A binder for this site on a PqqD family protein from Lachnospiraceae had to reconcile different kinds of chemistry: greasy side chains that favor burial, a strand with backbone groups available for hydrogen bonding, and charges that are costly to strip of water. The starting point was a helical minibinder of 64 residues.

Target: MGRKKEKKENYLDYVFMKNPAYAWKEKEDGLVCLIIEWKGFYHWLAQKVFHRPKQSEIAMDALGSFVWKQLDGKRDMHEVAELVKQEFGEKADPVYERLIKFVEIMRDNKFVLLKEERKDA

Starting binder: EEEEEARKFIVRMAKVLYRYYKKYYKKNGKRGREILRMLMIILMPLASENGISLEEFFAILFNQ

A model of the two together, with the target as the first chain:
């Protein structure tokens, strides 16, 4: 019975891209808002039951906004982590753990998509 | 005051949603996961409107 390698070690070699299903905008202060356009059954649910507009906005903090902008389908997570360290210094520590956790949750919610991964560790 | 009460409500709702996510994620597989994610996505804008950033919302969900 085969066993998979540990996911945490492979995450630094992953390349993520923003999910084009979710628009986003940069506010004047440099912070990012994700824009959620309701669709399908959830479009109906949001409008009829929750009285939500067709679009909703989700605000990010400075760290999340910076990371979001770096997820371009070209940079792997190691490169993103180095950029975060350059931008935030000690404020981002422990940068690798925090970055991987944030991106993992973003992936689980389909805000970002895994574009490629390294096969050989 | 009123903002604080709204934040408390959002936190409570997030914790309830997280319990359902854990409970049904394994039992319902892909379908259950998708339903729970869509419910989270509905809750996230409500959190944002009440001053809860996405990062804070994730912390509420996953520091149970």
């Amino acid at each position: 019975m085969g066993r998979k390698k540990e996911k945490k070690e492979n995450y630094l070699d992953y390349v993520f891209m923003k999910n084009p299903a979710y628009a986003w905008k940069e506010k004047e202060d440099g912070l990012v808002c994700l824009i959620i356009e309701w669709k399908g059954f959830y479009h109906w649910l949001a409008q009829k039951v929750f009285h939500r507009p067709k679009q909703s906005e989700i605000a990010m903090d400075a760290l999340g906004s910076f990371v979001w902008k770096q997820l371009d389908g070209k940079r792997d997570m190691h490169e993103v982590a180095e950029l975060v360290k350059q931008e935030f210094g000690e404020k981002a520590d422990p940068v690798y753990e925090r970055l991987i956790k944030f991106v993992e949750i973003m992936r689980d919610n389909k805000f970002v998509l895994l574009k490629e991964e390294r096969k050989d560790a | 005051e009123e903002e604080e009460e709204a934040r408390k409500f959002i936190v409570r709702m997030a914790k309830v949603l997280y319990r359902y996510y854990k409970k049904y994620y394994k039992k319902n597989g892909k379908r259950g996961r998708e339903i729970l994610r869509m419910l989270m996505i509905i809750l996230m804008p409500l959190a944002s409107e009440n001053g809860i950033s996405l990062e804070e919302f994730f912390a509420i969900l996953f520091n149970q």

All structures were computed, and every effect on binding was a judgment from a predicted interface, never a measurement. Each candidate was made by editing the best binder so far, called the reference.

## Candidate 1

Computationally, the binder carrying Arg37 to Tyr and Ser48 to Ile bound less favorably than the reference. In the second helix, Arg37 and Ser48 had hydrogen-bonded to the target backbone at Asp108 and Ala59, respectively. The candidate could not be placed reliably, so the loss of these bonds was only a possible cause.

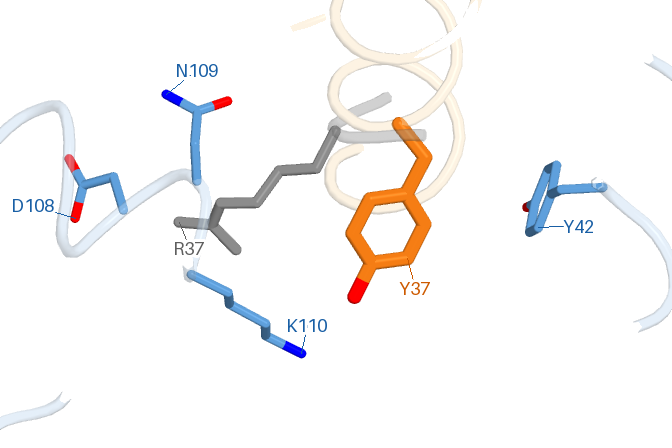
Arg37 to Tyr, overlaid on the earlier pose near target Asp108 and Asn109, with the old side chain gray, the new one orange and target residues blue. Here and below, any dashes link polar atoms that lie close in one sampled model; the text counts only contacts that most of the models share.

## Candidate 2

Against the reference, Tyr25 to Glu ranked higher for predicted binding and was kept. Neither side chain made steady target contact from the first helix. However, binder Tyr18 and Tyr21 gained hydrogen bonds to target Asp108, and Lys22 a salt bridge, while Arg37 lost its bond there. The benefit appeared indirect, perhaps a resettling of the helix.

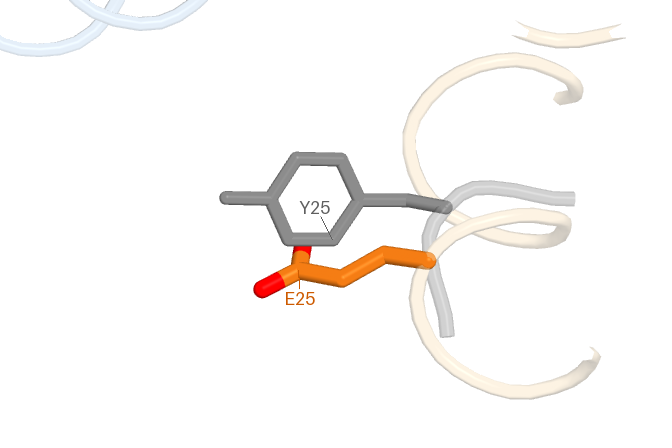
Tyr25 to Glu, with the old binder overlaid on the new pose and no target residue close enough to draw.

## Candidate 3

Leu46 to Pro, Glu49 to Asp and Glu55 to Val together were estimated to diminish binding greatly. Leu46 had rested against target Arg52, Glu49 had formed a salt bridge with it, and Glu55 had hydrogen-bonded to the backbone of target Gly64. No dependable pose emerged. Proline can disrupt a helix and valine's side chain cannot hydrogen-bond, but the blame could not be divided.

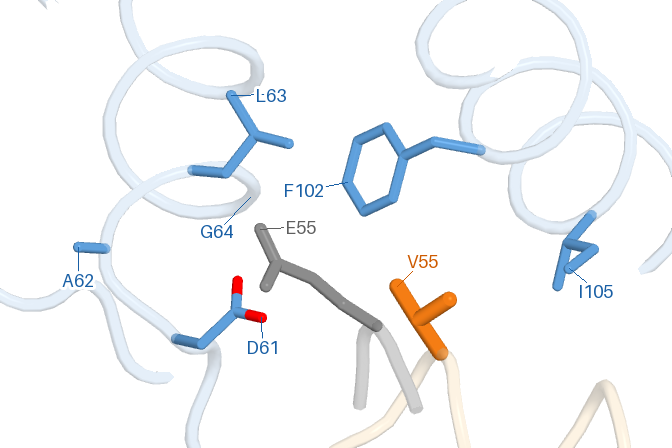
Glu55 to Val near target Asp61, Gly64 and Phe102.

## Candidate 4

The binder with Met40 to Phe was predicted to bind less well than the reference. Both side chains merely grazed target Asn109 from the second helix, so the contacts did not explain the decline.

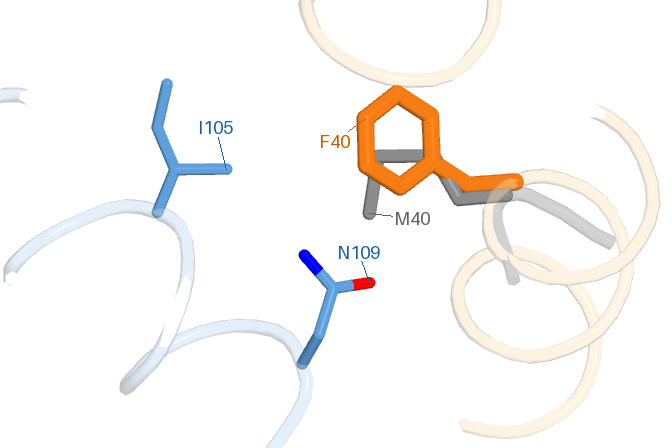
Met40 to Phe near target Ile105 and Asn109.

## Candidate 5

Tyr21 to Trp with Phe58 to Gln underperformed the reference in predicted binding. Tyr21 had hydrogen-bonded to the backbone of target Asp108, while Phe58, in the third helix, had covered target Phe102, Ile105 and Met106. A polar amide would plausibly suit that oily patch poorly, although the pose was uncertain and neither edit was tested alone.

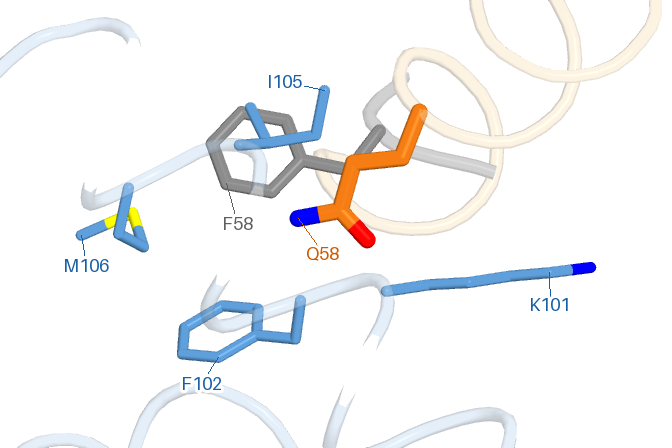
Phe58 to Gln near target Phe102, Ile105 and Met106.

## Candidate 6

Glu55 to Asp ranked above the reference for computed binding and was retained. Early in the third helix, glutamate had hydrogen-bonded to the backbone of target Gly64; aspartate bonded to that of Asp61 as well. The shorter side chain probably positioned its carboxylate better, despite the persisting negative charge of Asp61 nearby.

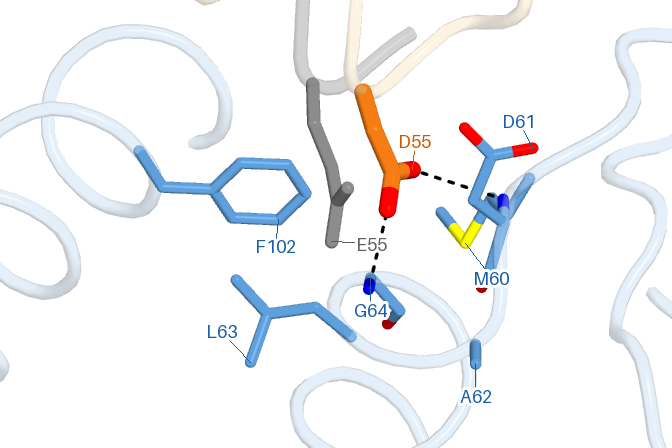
Glu55 to Asp beside target Asp61, Gly64 and Phe102.

## Candidate 7

Pro45 to Ala left estimated binding about the same and was not adopted. Proline had lain against target strand residues Ser56 and Ile58, which alanine only brushed. Alanine's greater ease in a helix may have offset the lighter contact.

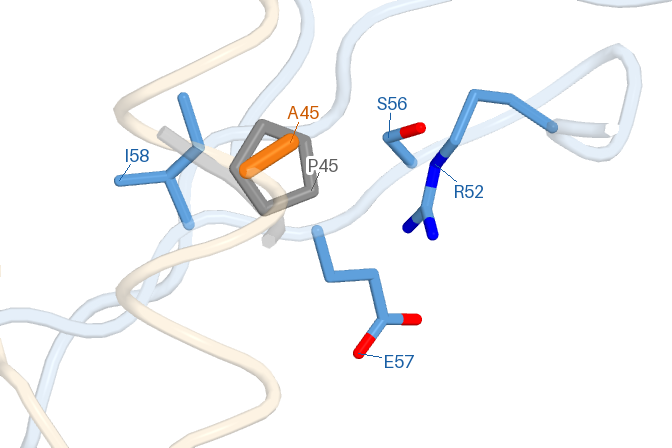
Pro45 to Ala facing target Ser56, Glu57 and Ile58.

## Candidate 8

Computationally, Pro45 to Ala, Ser48 to Thr and Ala59 to Asp together bound less favorably than the reference. Ala45 again skimmed the strand, Thr48 pressed against target Ala59, and the new Asp59 formed a salt bridge with target Lys101. Binder Tyr18 and Tyr21 lost packing against the target, however, which may have outweighed the gains.

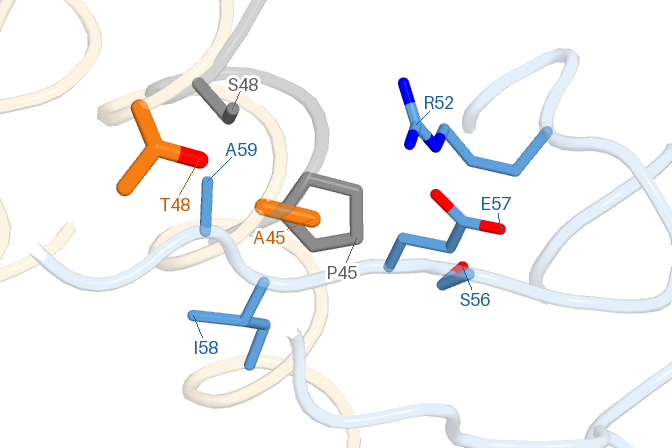
Pro45 to Ala and Ser48 to Thr along target Ser56 through Ala59.

## Candidate 9

Ser48 to Thr, Phe58 to Val and Leu61 to Ile jointly outperformed the reference in predicted binding and were carried forward. Where serine had only grazed target Ala59, threonine lay against it and hydrogen-bonded to its backbone. Val58 gave up target Met106 and Phe111 but kept Phe102 and Ile105 and added Lys101. Ile61 met target Ile105, as leucine had. No edit could be credited alone, but position 58 evidently did not require an aromatic ring.

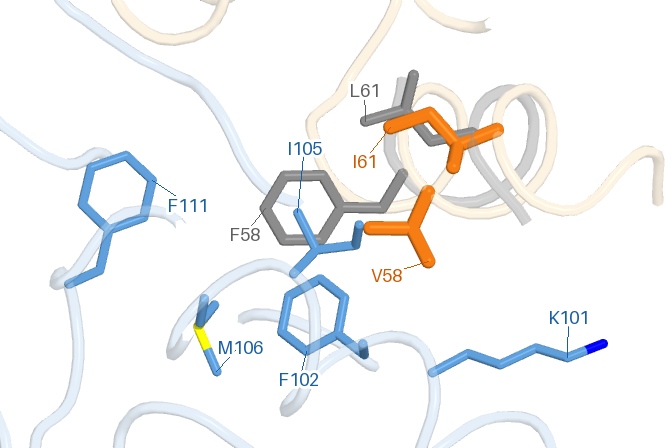
Phe58 to Val and Leu61 to Ile near target Lys101, Phe102 and Ile105.

## Candidate 10

The variant with Met44 to Phe, Pro45 to Ala and Ala47 to Gly ranked higher for predicted binding and became the reference. Phe44 kept methionine's contacts with target Ile58 and Phe111 and also reached Ile105. Ala45 touched the strand lightly, position 47 remained out of contact, and Thr48 gained a hydrogen bond to the backbone of target Glu57. Fuller hydrophobic packing and a closer fit to the strand were plausible contributors, though neither was isolated.

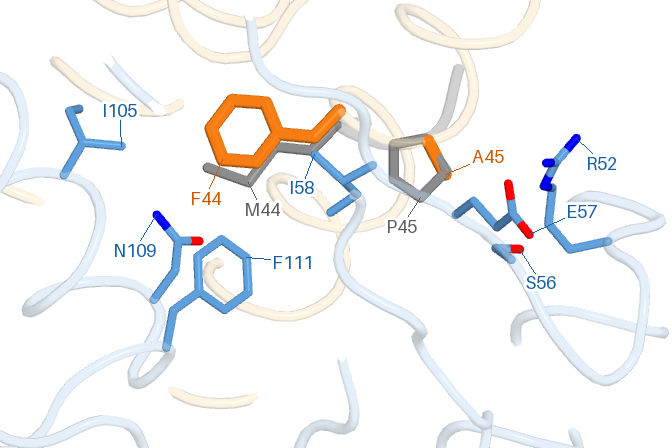
Met44 to Phe and Pro45 to Ala near target Ile58, Ile105 and Phe111.

## Candidate 11

Ile42 to Ala, Ala59 to Asp and Ile60 to Val made little difference to estimated binding and were set aside. Ala42 still met target Trp38 but lost Phe50 and Arg52, suggesting that those contacts were dispensable. Binder positions 59 and 60 had no steady partner before or after.

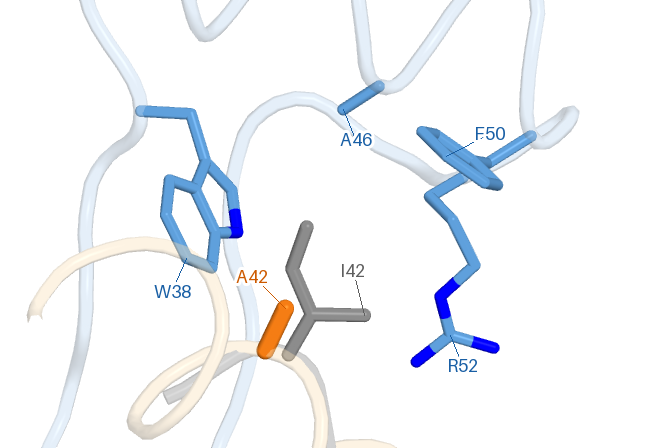
Ile42 to Ala near target Trp38, Phe50 and Arg52.

## Candidate 12

With Lys26 to Arg and Ala59 to Asp, modelled binding was comparable, and the reference stood. Unlike lysine, Arg26 reached target Lys4, but this brought like charges together. Asp59 again found no partner.

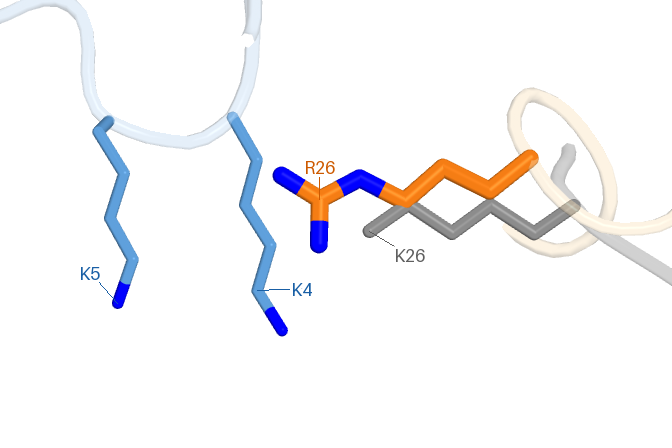
Lys26 to Arg near target Lys4 and Lys5.

## Candidate 13

Leu36 to Ile, Phe57 to Leu and Ile60 to Val roughly matched the reference in predicted binding and were not kept. All preserved hydrophobic character at positions without steady target contact.

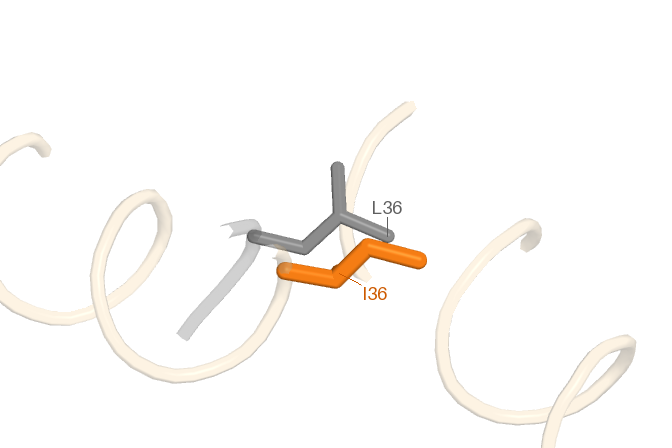
Leu36 to Ile, with no target residue close enough to draw.

## Candidate 14

Ala6 to Ile with Ala59 to Asp ranked about equally for computed binding, leaving the reference in place. Neither the added bulk in the first helix nor the charge in the third engaged the target.

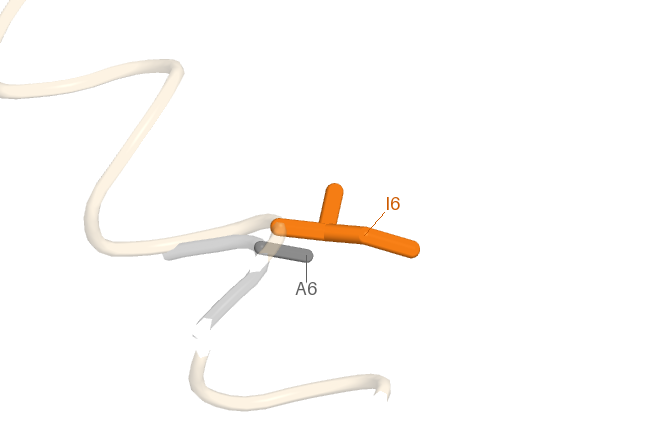
Ala6 to Ile, with no target residue within drawing range.

## Candidate 15

Met38 to Ile and Phe62 to Leu were estimated to leave binding much as it was and were not adopted. Ile38 kept target Tyr42 but lost Trp38 and Leu45. Leu62 kept target Lys101 and exchanged Ile105 for Arg98. Both positions seemed to tolerate another nonpolar shape.

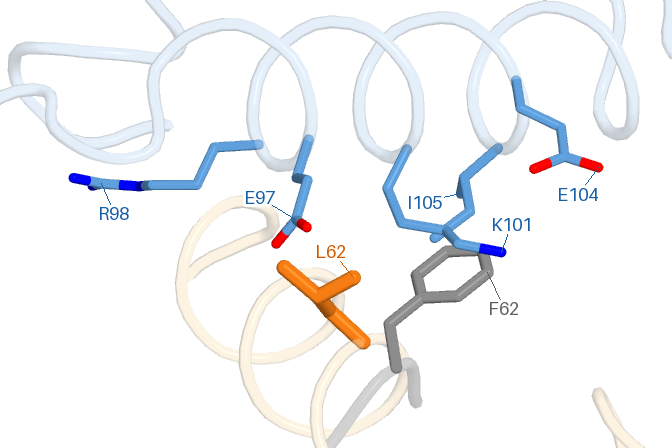
Phe62 to Leu near target Arg98, Lys101 and Ile105.

## Candidate 16

Computationally, Val11 to Lys with Ile42 to Ala bound more favorably than the reference, and both were kept. Position 11, in the first helix, made no steady target contact with either side chain. Ala42 retained only target Trp38, as in candidate 11, and binder Leu46 lost touch with target Arg52. The contacts offered no explanation for the gain.

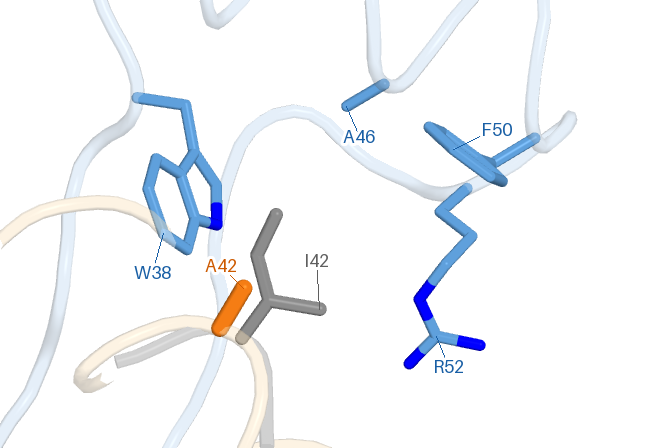
Ile42 to Ala beside target Trp38, Ala46, Phe50 and Arg52.

## What the predictions favored

Candidate 16 was the best overall, with a confidently modelled interface and predicted binding far better than that of the starting design.

Final binder: EEEEEARKFIKRMAKVLYRYYKKYEKKNGKRGREILRMLMIALFALGTENGISLDEFVAIIFNQ

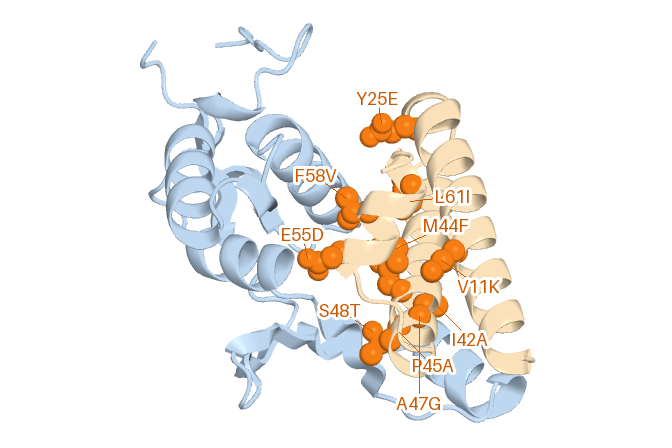
The final complex, with the target pale blue, the binder pale orange and side chains that differ from the start as orange spheres.

The predictions favored a hydrophobic center, with binder Phe44, Leu54, Val58, Ile61 and Phe62 covering target Ile58, Phe102, Ile105 and Phe111 between them. Binder Met38, Ile41 and Ala42 supplied a neighboring nonpolar patch around target Trp38.

At the edges, they favored short polar side chains that met the target backbone: Thr48 at target Glu57 and Ala59, and Asp55 at target Asp61 and Gly64. Binder Tyr18 and Lys22 gave target Asp108 a hydrogen bond and a salt bridge, Arg37 bonded to the backbone of target Asn109, and Glu49 paired with target Arg52.

Phenylalanine at binder position 40 was disfavored on its own. Evidence from combined edits argued more tentatively against glutamine at 58, proline at 46, and replacing the hydrogen-bonding side chains at 48 or 55 with hydrocarbons.